# Redesigning a nanobody against an Arthrobacter DUF427 protein

The target is a DUF427 domain-containing protein from Arthrobacter.

Target sequence: MPKAVWNNQVIAESATTVLVEGNHYFPKDSVKEEFFRPSPTQTTCPWKGQAHYVTLEADGKQSVDAGWFYPQPKDAAQNIKDHYAFWRDVVVTD

Starting nanobody, numbered sequentially rather than by an antibody scheme: QVQLVESGGALVQPGGSLRLSCAASGFQEDDKSGRWYRQAPGKEREWVAGMNLVVTMWSYEDSVKGRFTISRDDARNTVYLQMNSLKPEDTAVYYCNVIHIDQYWGQGTQVTVSS

All structures and binding outcomes here are computed predictions, not measurements.

## Valine 55 to glycine, tryptophan 58 to glutamate, isoleucine 99 to methionine

What do two replacements in the CDR2 loop and one in CDR3 do to the starting nanobody? The variant ranks far worse. Originally, Val55 rests against the target's Tyr53 and Trp68, while Ile99 meets the target's Trp87 and Trp58 grazes it. Glycine has no side chain to cover aromatic rings, which may contribute, but the variant cannot be placed reliably on the target. The starting nanobody remains the working design.

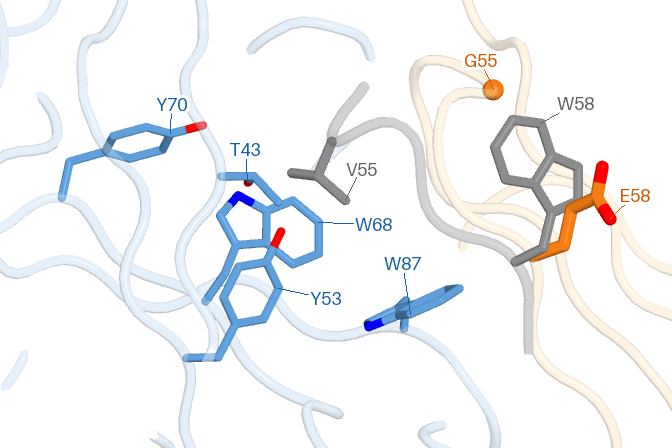
Valine 55 to glycine and tryptophan 58 to glutamate are overlaid on the earlier pose, with old side chains gray, new ones orange, and target residues, including Tyr53, Trp68 and Trp87, blue. In every panel, a dashed line is a polar contact in that particular model; the text counts only contacts that most of the models share.

## Valine 54 to proline, methionine 57 to leucine

How does CDR2 respond when both replacements stay nonpolar? Predicted affinity decreases sharply. Val54 normally lies against the target's Glu21, and Met57 against its Thr43 and Trp87. Proline restricts the backbone and leucine branches where methionine is slender, so either could spoil the fit, though no dependable structure confirms this.

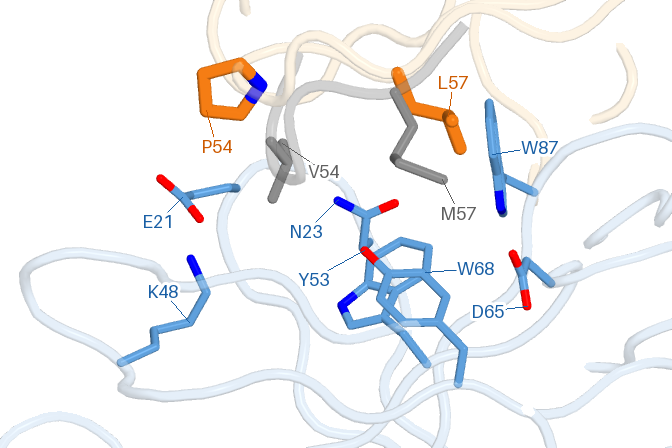
Valine 54 to proline and methionine 57 to leucine are overlaid on the earlier pose near target Glu21, Tyr53 and Trp87.

## Glycine 50 to serine, methionine 57 to tryptophan

What if two CDR2 residues grow larger? By the model, this variant is much less likely to bind. Gly50 only brushes the target's Trp87, on which Met57 also rests. Extra bulk might crowd that ring, but the new side chains' locations are uncertain.

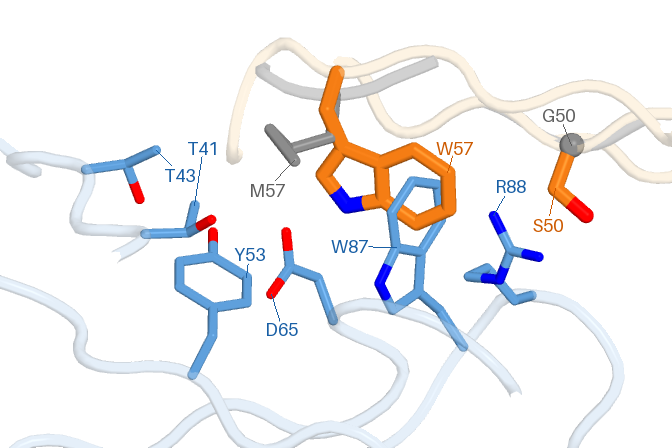
Glycine 50 to serine and methionine 57 to tryptophan are superimposed on the earlier pose beside target Thr43, Trp87 and Arg88.

## Arginine 35 to glutamate, methionine 57 to tryptophan, histidine 100 to tyrosine

Where does one replacement in each CDR lead? The variant ranks worse, with no trustworthy binding geometry. In the working design, Arg35 of CDR1 hydrogen-bonds to the target backbone at Arg88 and Val90, and His100 lies against the target's Gly22. Glutamate cannot donate such bonds, a plausible cost that cannot be separated from the effects of the two new rings.

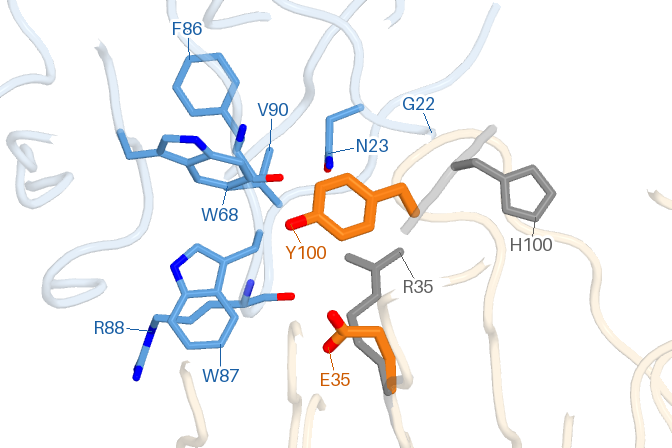
Arginine 35 to glutamate and histidine 100 to tyrosine are overlaid on the earlier pose near target Gly22, Arg88 and Val90.

## Valine 55 to glycine, methionine 57 to arginine, aspartate 102 to arginine

How does a glycine fare alongside new positive charges in CDR2 and CDR3? Predicted affinity decreases greatly. The binder gives up two nonpolar side chains facing the target's aromatic rings, along with Asp102, which touches the target's Val91. Burying arginine among those rings could be costly, although the modelled complex is too uncertain to say.

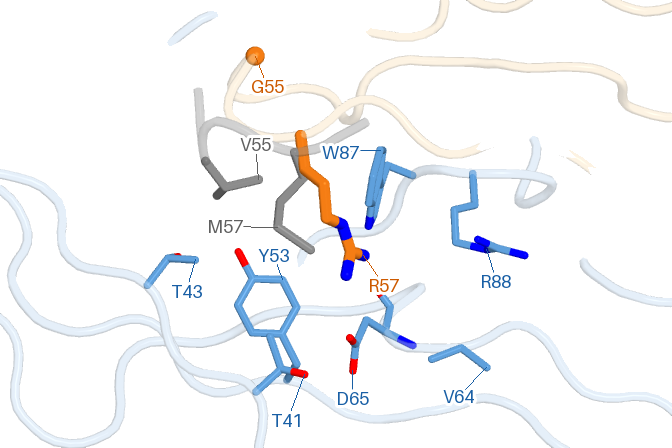
Valine 55 to glycine and methionine 57 to arginine are laid onto the earlier pose beside target Thr43, Tyr53 and Trp87.

## Valine 55 to glycine, tryptophan 58 to threonine, isoleucine 99 to tryptophan

What follows from trimming CDR2 while enlarging CDR3? The result ranks far worse and has no reliable placement. Val55's cover over the target's Tyr53 and Trp68 is again removed, and tryptophan may be too large for Ile99's place beside the target's Trp87. Trp58 has little target contact, but could help support its own loop.

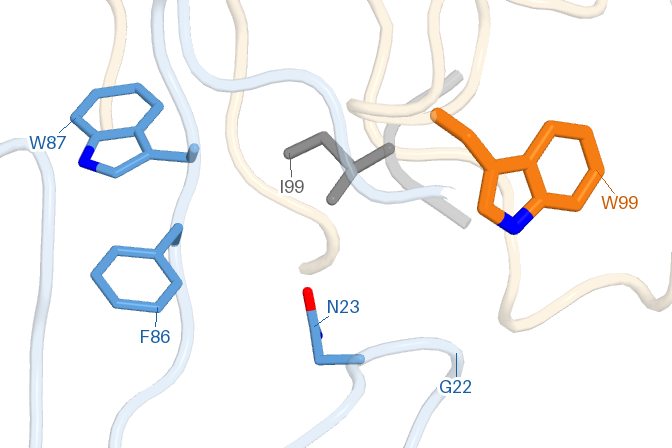
Isoleucine 99 to tryptophan is overlaid on the earlier pose near target Asn23, Phe86 and Trp87.

## Serine 33 to leucine, histidine 100 to asparagine, isoleucine 101 to glycine

What follows from enlarging CDR1 while trimming CDR3? Predicted affinity increases, and this variant becomes the working design.

Neither Ser33 nor Ile101 has a consistent partner beforehand. Now Leu33 lies against the target's Asn23 and Trp87, and the backbone of Gly101 hydrogen-bonds to the target's Gly22 backbone and to its His24. Asn100 keeps only a trace of histidine's contact with that Gly22. Leucine plausibly fills a gap while glycine lets the main chain approach, though their contributions are not isolated.

Elsewhere, Val54 reaches the target's Trp68 and Met57 its Tyr53, while Asp102 leaves the target's Val91 to hydrogen-bond with its Asp94 backbone.

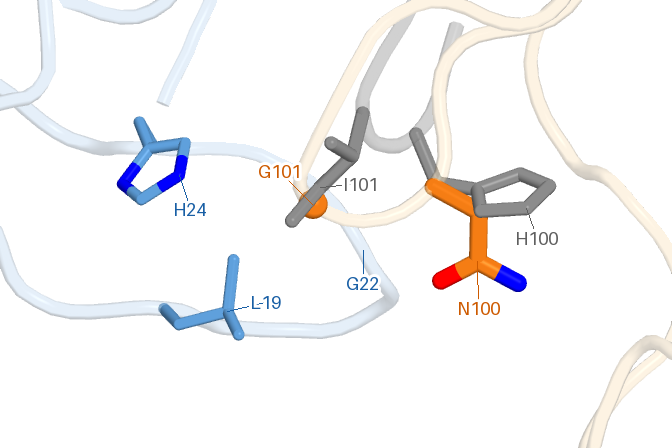
Histidine 100 to asparagine and isoleucine 101 to glycine appear near target Leu19, Gly22 and His24, with the old binder laid onto the new pose.

## Valine 54 to isoleucine, glutamine 103 to asparagine

Does one carbon more in CDR2 and one fewer in CDR3 matter? The variant ranks better, and both replacements join the working design. Ile54 keeps valine's contact with the target's Trp68 and extends to its Asn23. Gln103 rests on the target's Val91 and Thr93, whereas the shorter Asn103 merely skims that strand. Fuller packing at position 54 is a reasonable explanation, but either replacement could be responsible.

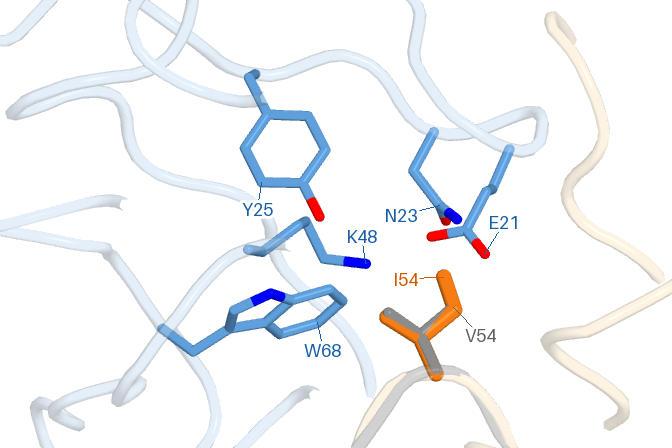
Valine 54 to isoleucine is shown with target Glu21, Asn23 and Trp68.

## Methionine 57 to tryptophan, asparagine 103 to tryptophan

What happens with a new tryptophan in both CDR2 and CDR3? Binding becomes much less likely, by the model. Met57 fits among the target's Thr43, Tyr53 and Trp87, where a rigid double ring may not substitute for a flexible chain. Asn103 has little contact to lose, and the uncertain structure leaves its replacement's role unexplained.

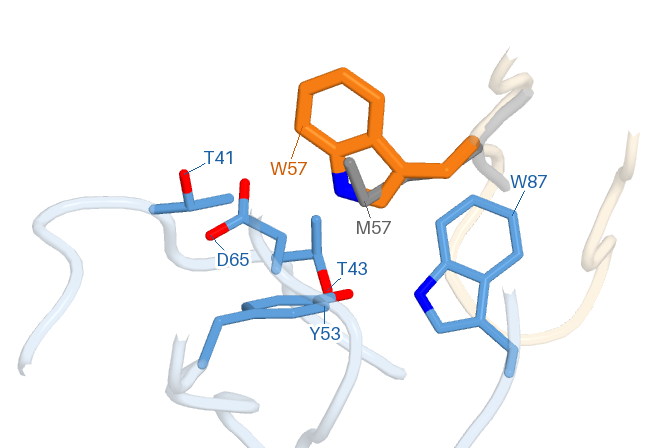
Methionine 57 to tryptophan is superimposed on the earlier pose among target Thr43, Tyr53 and Trp87.

## Isoleucine 99 to leucine, asparagine 103 to methionine

How do two nonpolar replacements in CDR3 fare? They rank far worse together. Ile99 by now rests on the target's Val92, in the strand that Asn103 skims. Leucine only moves a branch, while methionine trades an amide for a longer, oily chain. No clear binding arrangement emerges, and the old contacts do not explain so large a loss.

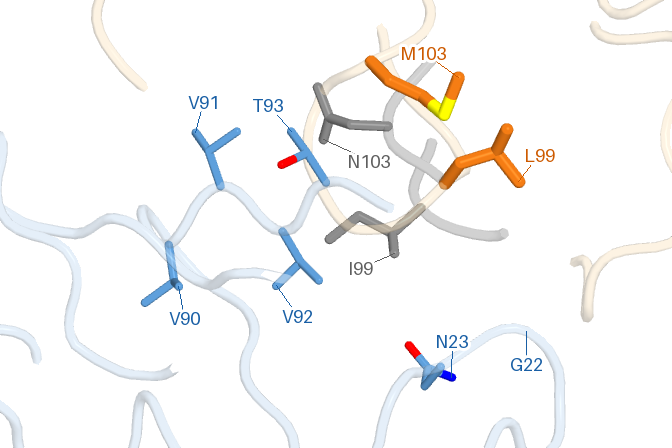
Isoleucine 99 to leucine and asparagine 103 to methionine are overlaid on the earlier pose near target Val91, Val92 and Thr93.

## Arginine 35 to lysine, serine 59 to glutamate, asparagine 103 to aspartate

What comes of a different base in CDR1 and new acids in CDR2 and CDR3? Predicted affinity decreases steeply, and the geometry is unresolved. Ser59 normally nestles against the target's Trp87 and Arg88, hydrogen-bonding to the latter. Glutamate could attract that arginine but may not fit. Lysine, meanwhile, keeps Arg35's charge without the flat array of donors suited to the target backbone.

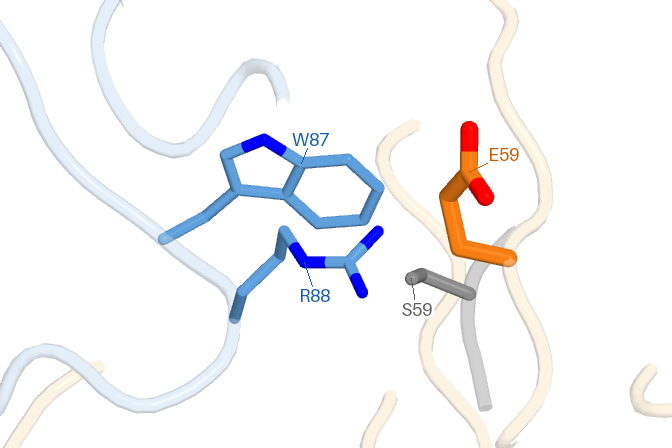
Serine 59 to glutamate is shown beside target Trp87 and Arg88.

## Asparagine 52 to serine, asparagine 100 to tyrosine, aspartate 102 to leucine

How does a shorter CDR2 residue combine with a more hydrophobic CDR3? The variant ranks far worse. In the working design, Asn52 touches the target's Trp68 and Trp87, Asn100 grazes its Gly22, and Asp102 bonds to its Asp94 backbone. Serine may leave a gap by the rings, and leucine's side chain cannot hydrogen-bond, but without a reliable structure the cause remains open.

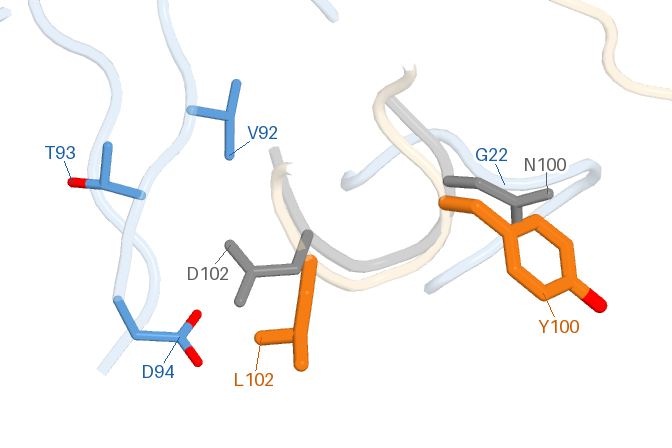
Asparagine 100 to tyrosine and aspartate 102 to leucine appear with target Gly22, Val92 and Asp94.

## Glutamate 29 to arginine, aspartate 102 to asparagine

What if CDR1 and CDR3 each exchange an acidic residue? Predicted affinity decreases. Glu29 hydrogen-bonds to the target's Gly22 backbone, whereas Arg29 finds no lasting partner. Asn102 only brushes the target's Asp94, losing aspartate's bond to that backbone. These losses seem to outweigh a new contact between Met57 and the target's Thr41.

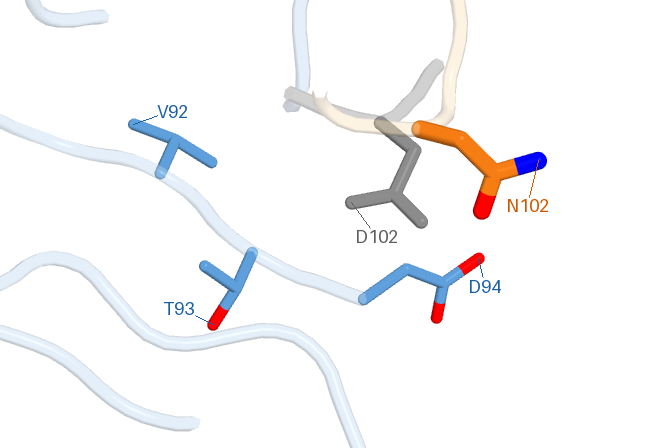
Aspartate 102 to asparagine is shown near target Val92, Thr93 and Asp94.

## Arginine 35 to tyrosine, isoleucine 54 to serine

What do hydroxyl-bearing replacements in CDR1 and CDR2 bring? By the model, the variant is less likely to bind. Tyr35 leans on the target's Trp87 and still bonds to its Arg88 backbone, but loses the bond to its Val90. Ser54 exchanges packing against the target's Asn23 and Trp68 for hydrogen bonds to that Asn23 and, through the binder backbone, to the target's Lys48.

Elsewhere, Lys32 meets the target's Glu21, and Asn103 bonds to the backbone of the target's Val92 as Ile99 loses contact with that residue. The new polar contacts apparently do not repay what is lost.

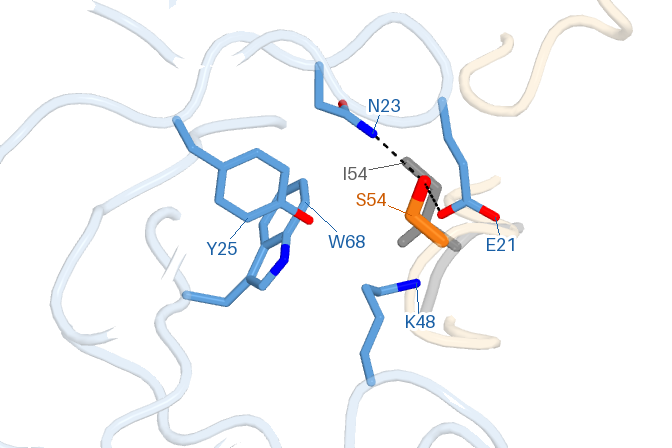
Isoleucine 54 to serine is shown with target Asn23, Lys48 and Trp68.

## Arginine 35 to tyrosine, glycine 101 to lysine, aspartate 102 to tyrosine

How does that CDR1 tyrosine fare with two larger CDR3 residues? This combination ranks far worse and cannot be positioned with confidence. All three original residues hydrogen-bond to the target backbone. Giving Gly101 a side chain may also hinder its close approach to the target's Gly22 and His24, consistent with isoleucine's earlier lack of contact there.

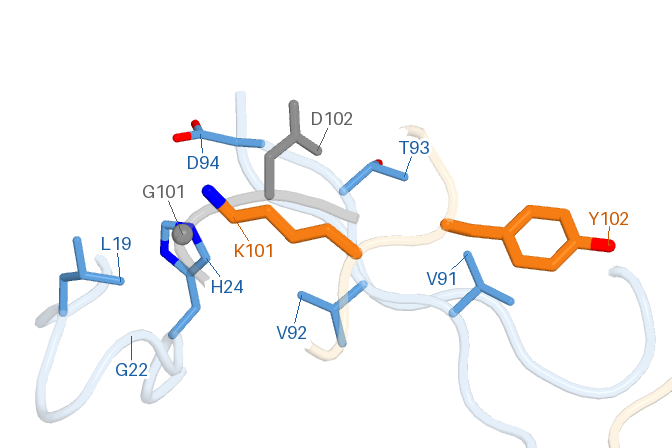
Glycine 101 to lysine and aspartate 102 to tyrosine are laid onto the earlier pose near target Gly22, His24 and Asp94.

## Leucine 33 to tyrosine, serine 59 to aspartate

What is the effect of a ring in CDR1 and an acid in CDR2? Predicted affinity decreases greatly. Leu33 at this stage sits against the target's Asn23 and Trp68, where tyrosine may be too bulky. Aspartate, like glutamate before it, may fit poorly in Ser59's place by the target's Trp87 and Arg88. The predicted structure is too doubtful to test either idea.

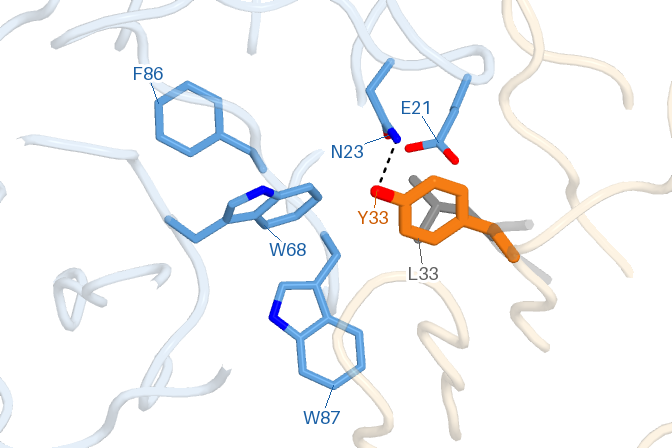
Leucine 33 to tyrosine appears among target Asn23, Trp68 and Trp87.

## Valine 55 to glycine, methionine 57 to arginine, isoleucine 99 to tyrosine

Where do glycine and arginine in CDR2 lead when paired with a CDR3 tyrosine? The variant ranks far worse, with no settled placement. It removes the nonpolar side chains that cover the target's Tyr53, Trp68 and Trp87, and replaces Ile99 beside the target's Val92. The CDR2 losses might suffice, so this says little about tyrosine itself.

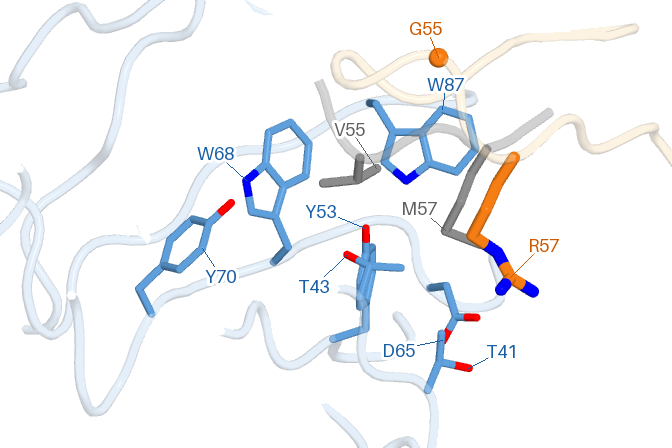
Valine 55 to glycine and methionine 57 to arginine are overlaid on the earlier pose near target Tyr53, Trp68 and Trp87.

## Glycine 34 to leucine, isoleucine 99 to phenylalanine

What does added nonpolar bulk in CDR1 and CDR3 do? Predicted affinity increases greatly, and both replacements enter the working design. Phe99 retains isoleucine's contact with the target's Val92 and also reaches its His24, suggesting that the ring bridges the two strands. Position 34 has no consistent target contact before or after, though leucine might help by shaping the binder, so phenylalanine cannot take sole credit.

Nearby, Asp30 settles against the target's Glu21 and Lys32 forms a salt bridge with it, while Asn103 bonds to the target's Val92 backbone. Leu33 loses contact with the target's Asn23, and Asp102 releases the target's Asp94, so that hydrogen bond appears dispensable here.

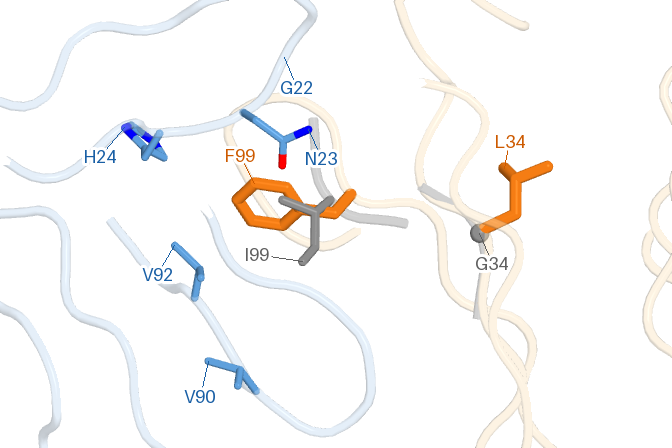
Glycine 34 to leucine and isoleucine 99 to phenylalanine are shown with target Asn23, His24 and Val92.

## The resulting design and what the target favors

The best design carries Leu33, Leu34, Ile54, Phe99, Asn100, Gly101 and Asn103. It ranks far better than the starting nanobody, and its interface is predicted with confidence.

Final sequence: QVQLVESGGALVQPGGSLRLSCAASGFQEDDKLLRWYRQAPGKEREWVAGMNLIVTMWSYEDSVKGRFTISRDDARNTVYLQMNSLKPEDTAVYYCNVFNGDNYWGQGTQVTVSS

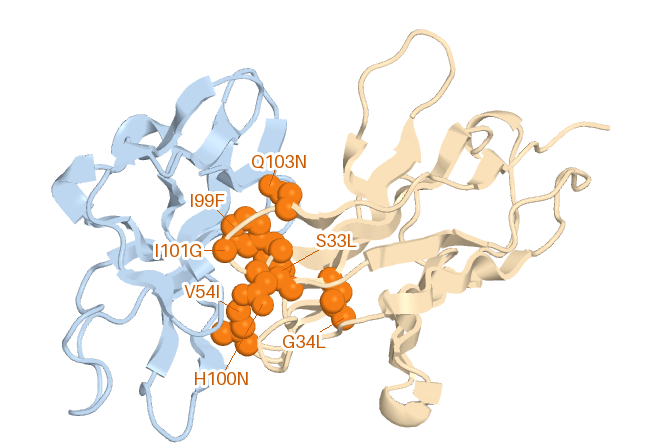
The whole final complex shows the target in pale blue and the binder in pale orange, with side chains that differ from the start as orange spheres.

The predictions favor moderately sized nonpolar side chains over the target's Tyr53, Trp68 and Trp87. The binder supplies Leu33, Ile54, Val55 and flexible Met57, flanked by compact, polar Asn52 and Ser59. Its framework Trp47, never varied, lies against the target's Arg88 and Asp89.

They also favor hydrogen bonds to the target backbone, made by arginine at binder position 35, the main chain of glycine at 101 and asparagine at 103. Phenylalanine at 99, introduced with leucine at 34, spans the target's His24 and Val92, while the binder's Lys32 offers a positive charge to the target's Glu21.

Replacements to avoid are less certain, because none is tested alone. The predictions disfavor binders with glycine at 55, proline or serine at 54, an acid at 59, or any of the tested substitutes for Arg35 and Met57. Hydrophobicity alone is a poor guide, since variants with methionine, leucine or tryptophan at 99 all rank far worse. Overall, the predictions favor closely fitted side chains that leave the loops free to reach the target's backbone.